# A nanobody against Treponema LolA

The starting design is a 123-residue nanobody modelled against LolA, the outer membrane lipoprotein carrier protein of Treponema.

Target: MKKNITTILFVLISSFCFSQNITTAGDFFSSVSDRYAQIQDYIVDMNITVGSSTQQATAMFKRPDKLRLDFKSPAEQCIVFNGNTLSIYLPQYRTILTQDVEQSNAGGSSLATPQGLSLIKRGYTIQYDATSAPQPLEEGSSENVIILLMNRKSATETFKTLRVMIYPDGKLIRRIEAIPVSGGKITFDFYNYRINAGVGSKNFVFDAPSTAKSFNDFLFVD

Starting design: EVQLLESGGGEVQPGGSLRLSCAASGFTFSRSQMSWYRQAPGKQREWVSVISFIGQTAYAESVKGRFTISRDNAKNTLYLQMSSLRAEDTAVYYCAKTNDVFFWFVSSDTVYWGQGTLVTVKP

A model of the two together, with the target as the first chain:
Amino acid sequence: MKKNITTILFVLISSFCFSQNITTAGDFFSSVSDRYAQIQDYIVDMNITVGSSTQQATAMFKRPDKLRLDFKSPAEQCIVFNGNTLSIYLPQYRTILTQDVEQSNAGGSSLATPQGLSLIKRGYTIQYDATSAPQPLEEGSSENVIILLMNRKSATETFKTLRVMIYPDGKLIRRIEAIPVSGGKITFDFYNYRINAGVGSKNFVFDAPSTAKSFNDFLFVD
Amino acid sequence: EVQLLESGGGEVQPGGSLRLSCAASGFTFSRSQMSWYRQAPGKQREWVSVISFIGQTAYAESVKGRFTISRDNAKNTLYLQMSSLRAEDTAVYYCAKTNDVFFWFVSSDTVYWGQGTLVTVKP
């Protein structure tokens, strides 16, 4: 008889759980997008990994849409978007690639920017990857992240699938795993953010050796 | 029209080598990103390797160090040199063309496929 009374009491006590509001994955991502929309500029260290190959860069962003990547590996490689023209210097191939880009056509060119996050929100379904709780970035990692799984809504989107890993407290992106329509998985790692560092507009002027081979309109060859 | 014609498939013993070719026509091959995919019986088609129009390469982890992608723009031909072949490499291999040139900055679209060439690695 006393066991049944104790069991009823424990059932009633467990009904006091406080965690009744779970932020949806879409609402969480919107809060991340809002965080990035308030940033004037940032500097961040990046790794870009495709298969067995990793490149290392420092990225600079300036509102509304300027982006610069200066690579340590490969040395002297750089990517600049000045708001109108995407310019890429590939020193290993002595090659310059340029593309004049309208804002709408540049939608997938940069994922960890206000414009990139806005386009993701429109073009992708967004859900938690297994859990809404923070979890280690990878087995053995001391960094905890919230993981979002994103699938494209339309066959016209550059990536079929995105897994986005976000610092829960700062709402800054730590990792993006992207599966393009063709090619292998691409992993973008972001770390050592320096928010509102005072990045000047002069950093977004493209400068490369005049002896490199140039290819214009490289994205839209039929 | 875009045409991709694979060849070079066949039977091989484990540890053996094969060289696949893909003859391309109907587009500007020298300005196109080219890829190899494979499909084992009962499995989804999976990416193997990619080469950009300027010669950048990437490989799936399962084939790294054993497979080498290359291109000959003068012959409009894509190659896959396969070595140290294993039973799990048995698949139909497909040549593919996309409009992507630098694949993490591109709004990708159409993929064109060849008919495939069968590679069988006998145990």

All structures and binding changes here are computed predictions, not measurements. Numbering is sequential along each chain, not by antibody convention.

The binder's CDR3 sets W104 against target I48 and F188, while its backbone at 106–108 hydrogen-bonds to target T158. In CDR2, F53 and I54 cover target L90, Y93, L97 and F215. Framework Y37 and W47 meet the target's S182–G184 loop, and R31 in CDR1 reaches target F215 and V221.

## 1. F105L

F105 in CDR3 rests against target I79 and S109. Should F105L be made, predicted recognition stays about the same, and the mutation is not kept. Leucine only grazes target I88, but new contacts elsewhere, including binder F102 with target L90, may compensate.

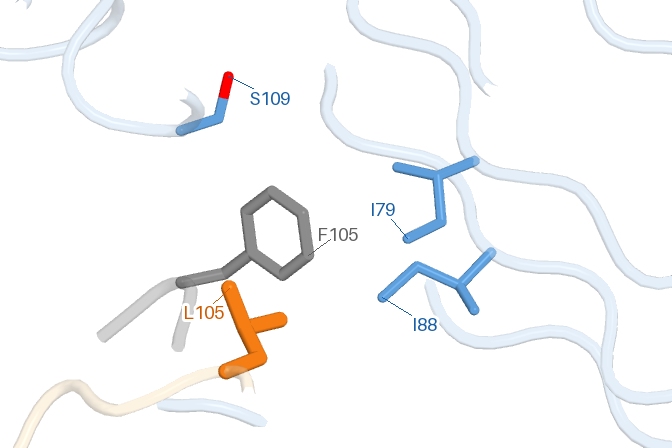
F105L beside target I79, I88 and S109, with the old side chain gray, the new one orange and target residues blue. In every panel, a dashed line is a polar contact in that particular model; the text goes by what most predictions agree on, which may be fewer bonds.

## 2. F103R

F103 in CDR3 lightly touches target F159 and I186. Predicted binding deteriorates after F103R. No reliable pose emerges; this nonpolar patch probably suits a charged side chain poorly.

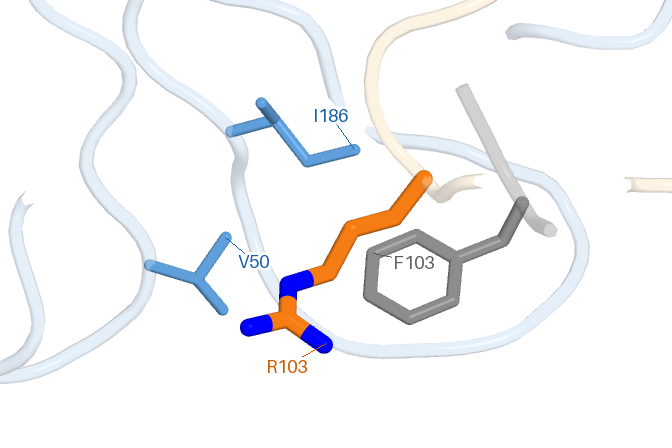
F103R near target V50 and I186.

## 3. S52D/N99T/F103P

Binder S52 in CDR2 has no steady partner. In CDR3, N99 skims target L219 and V221, and F103 skims target F159 and I186. The computed change for S52D/N99T/F103P is a decrease in binding. The mutant cannot be placed confidently. Proline may distort CDR3, though its effect is not isolated.

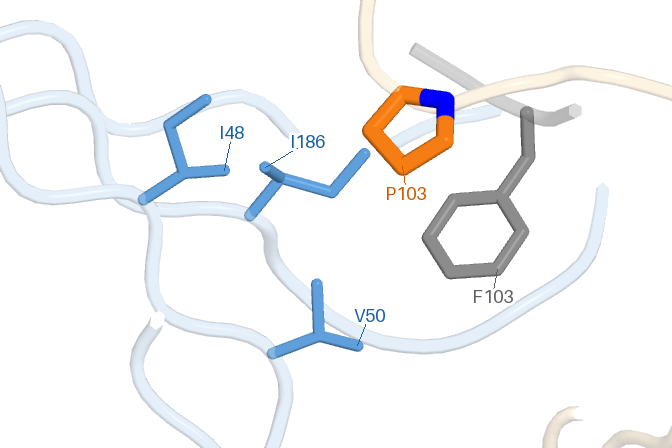
F103P, laid onto the earlier pose, near target I48, V50 and I186.

## 4. I54K/N99F/V111L

I54 lies against target L90 and Y93. N99 brushes target L219 and V221, and V111, also in CDR3, brushes target V181 and S182. Were the binder to take on I54K/N99F/V111L, the expected result would be weaker binding. Its contacts are uncertain, and lysine's charge on a hydrophobic surface is one possible cause.

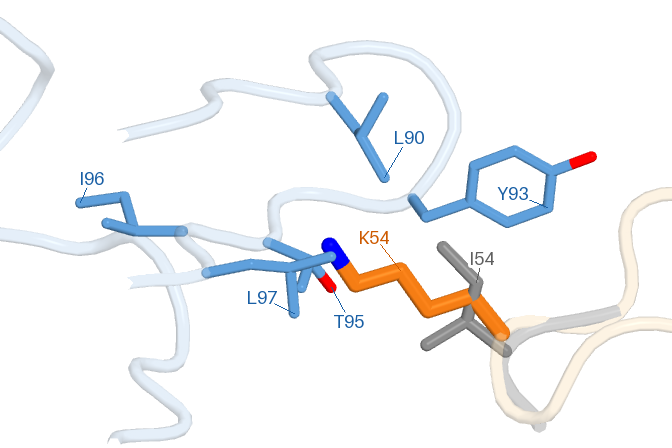
I54K, laid onto the earlier pose, near target L90, Y93 and L97.

## 5. S107L

Binder S107 hydrogen-bonds through its backbone to target T158. With S107L, predicted affinity falls. No dependable pose remains. Leucine could make the same backbone bond, so its bulk or its effect on loop shape is the likelier problem.

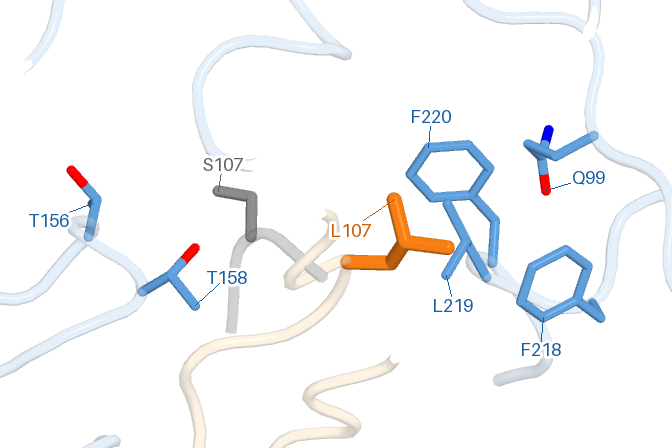
S107L, laid onto the earlier pose, near target T158, F218 and L219.

## 6. D109L

D109 in CDR3 makes only glancing contact with target V181. Consider D109L, which tends to worsen modelled binding. The pose is uncertain, and so slight an original contact does not explain the loss.

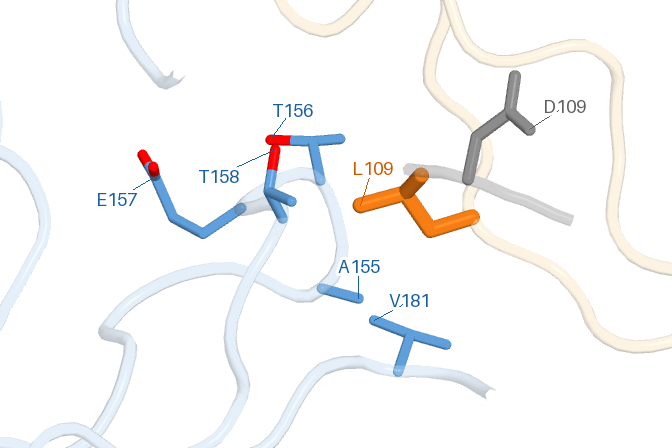
D109L, laid onto the earlier pose, near target T156, T158 and V181.

## 7. I54A/D100Y/S108N

I54 contacts target L90 and Y93. In CDR3, D100 grazes target S182, while S108 rests on target T158 and bonds to it through the binder's backbone. Should I54A/D100Y/S108N be made, recognition is predicted to deteriorate. The new contacts are unresolved; lost packing at 54 or crowding in CDR3 could contribute.

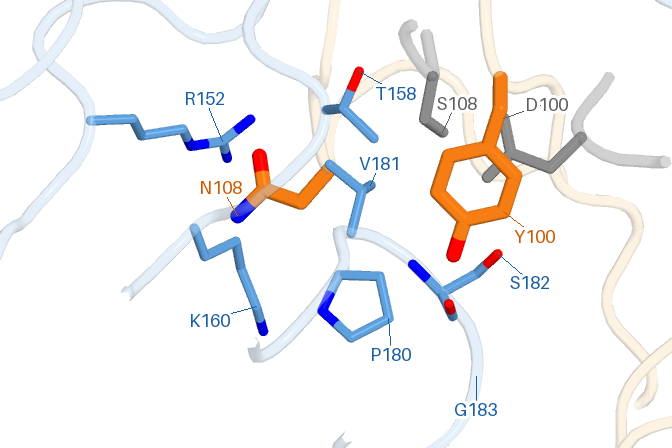
S108N and D100Y, laid onto the earlier pose, near target T158, V181 and S182.

## 8. I54V

The working design is still the starting one, with I54 against target L90 and Y93. Predicted binding improves after I54V, and this mutant becomes the working design.

Valine keeps the contact with target Y93. Binder Y59 gains a backbone-to-backbone hydrogen bond with target S52, and binder W47 and V111 settle against target V50 and S182, respectively, although binder S107 loses its bond to target T158. The shorter side chain, still branched and nonpolar, may let the whole nanobody seat better.

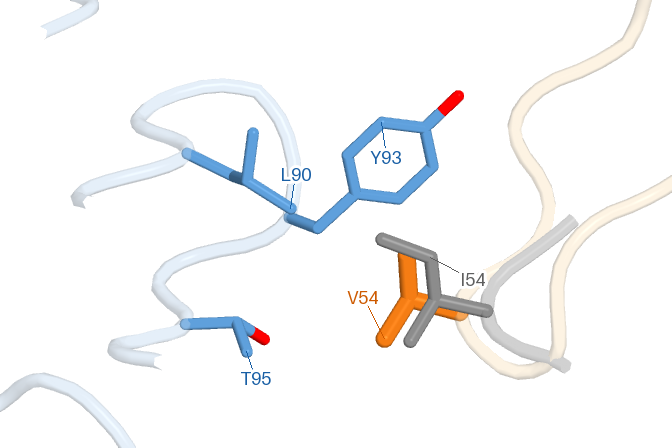
I54V beside target L90, Y93 and T95.

## 9. T28R/F103P/W104F

T28 in CDR1 skims target V221 and D222. F103 now lies on target I88, L90 and L97, and W104 sits among target I48, L69, I79 and F188. The computed change for T28R/F103P/W104F is a large decrease in binding. No trustworthy pose results. Shrinking adjacent aromatic residues plausibly strips hydrophobic packing, though no single mutation can be blamed.

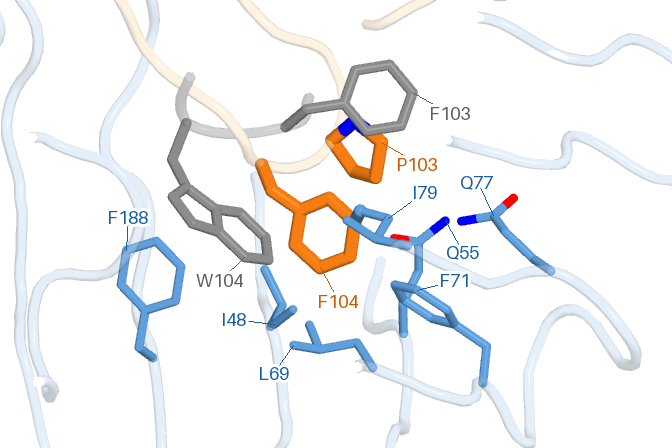
W104F and F103P near target I48, L69, I79 and F188.

## 10. S32Y

S32 in CDR1 has no stable contact with the target. Were the binder to take on S32Y, the predicted result would be improved binding, so it joins I54V in the working design.

Tyrosine lies against target V221 and D222, hydrogen-bonding to their backbone and to the D222 side chain. It probably spans a gap to the target's C-terminal end that serine cannot. Meanwhile, binder W104 exchanges target I48 for Q77 and L90.

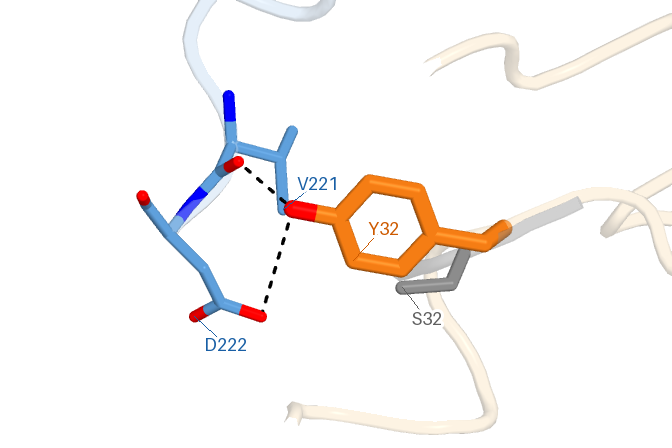
S32Y beside target V221 and D222.

## 11. F53M

F53 in CDR2 now presses on target L90 and L97. With F53M, predicted affinity falls sharply. The mutant has no convincing placement. Methionine is also hydrophobic, which suggests that these leucines favor the flat, rigid ring over a flexible chain.

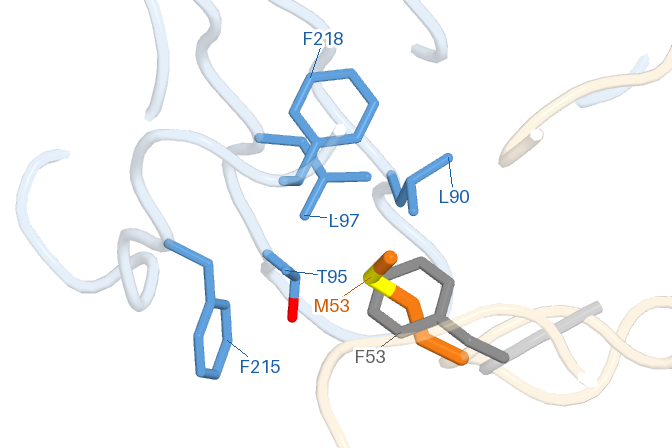
F53M near target L90, L97 and F215.

## 12. V54L/Y59I/S108F

V54 touches target Y93, the backbone of Y59 in CDR2 bonds to target S52, and S108 brushes target T158 and V181. Consider V54L/Y59I/S108F, which greatly worsens modelled binding. The pose is unreliable. Larger residues at 54 and 108 may disturb the fit, but their effects cannot be separated from that of Y59I.

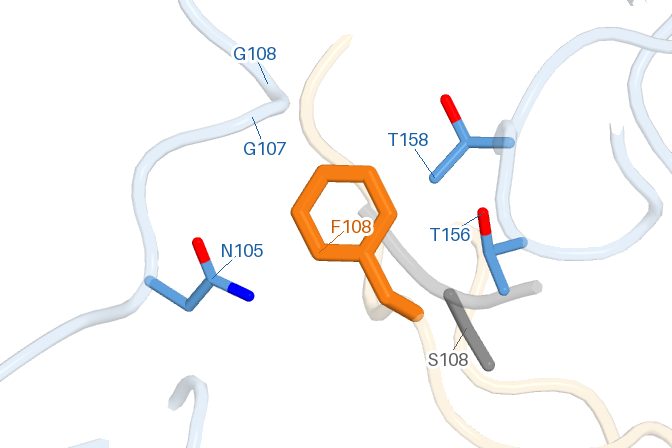
S108F, laid onto the earlier pose, near target G107, T156 and T158.

## 13. Y59S/F103N/V111W

Y59 bonds to target S52, F103 now contacts target V50 and S53, and V111 rests on target V181 and S182. Should Y59S/F103N/V111W be made, recognition is expected to deteriorate severely. With the contacts unresolved, polarity at 103 and bulk at 111 are only candidate explanations.

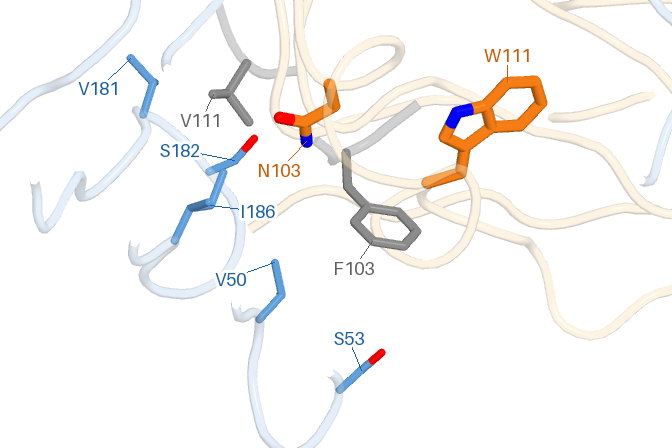
F103N and V111W near target V50, S53, V181 and S182.

## 14. S108Q

Binder S108 only lightly touches target T158 and V181. Predicted binding deteriorates steeply after S108Q. No reliable pose is found, and the old contacts explain little. Asparagine and phenylalanine here also appear in losing mutants, so the loop may need a small residue.

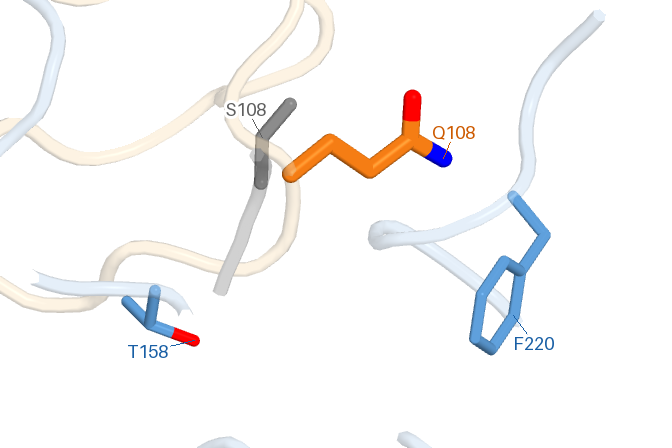
S108Q near target T158 and F220.

## 15. F102L/F103L/F105L

In CDR3, F102 contacts target I88 and L97, F103 meets target V50 and S53, and F105 meets target L86 and L219. The computed change for F102L/F103L/F105L is an increase in binding, and all three mutations are kept.

L102 retains its partners, L103 grazes target V50 and I186, and L105 lies against target G107 and F218. Binder W104 leaves target Q77 and L90, regains target I48 and hydrogen-bonds to target Q55, while binder Y32 loses its bond to the target D222 side chain. Smaller, still hydrophobic neighbors may give W104 room to settle. The gain belongs to the set, as F105L alone is about neutral in the starting design.

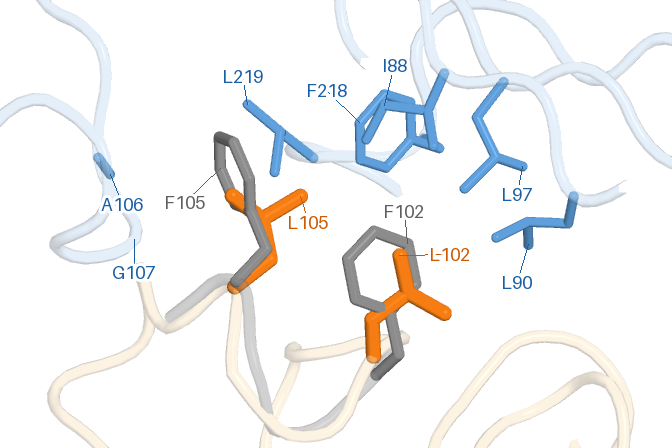
F105L and F102L near target I88, L97, G107 and F218.

## What the predictions favor

The best design carries S32Y/I54V/F102L/F103L/F105L. It is predicted to bind far better than the start, with a confidently modelled interface.

Final design: EVQLLESGGGEVQPGGSLRLSCAASGFTFSRYQMSWYRQAPGKQREWVSVISFVGQTAYAESVKGRFTISRDNAKNTLYLQMSSLRAEDTAVYYCAKTNDVLLWLVSSDTVYWGQGTLVTVKP

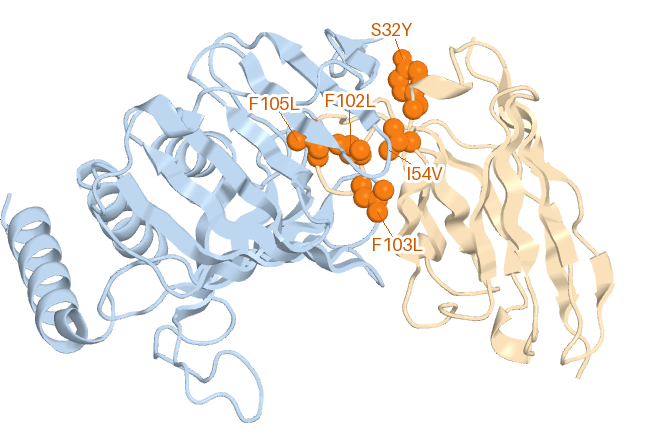
The final complex, with the target pale blue, the binder pale orange and the mutated side chains as orange spheres.

The predictions favor a hydrophobic CDR3, with W104 against target I48, F71, I79 and I186 and leucines together at 102, 103 and 105. In CDR2 they favor an aromatic ring at 53 on target L97 and a compact valine at 54 beside target L90 and Y93. Hydrogen bonds complete the fit: Y32 to the backbone of target V221 and D222, the Y59 backbone to target S52, and Y37 to target S182 and G183, in the loop that binder W47 also covers.

They disfavor arginine at binder position 103, methionine at 53, leucine at 107 or 109, and enlarging the serine at 108. Proline or asparagine at 103 also looks risky, though that evidence comes only from combined mutations.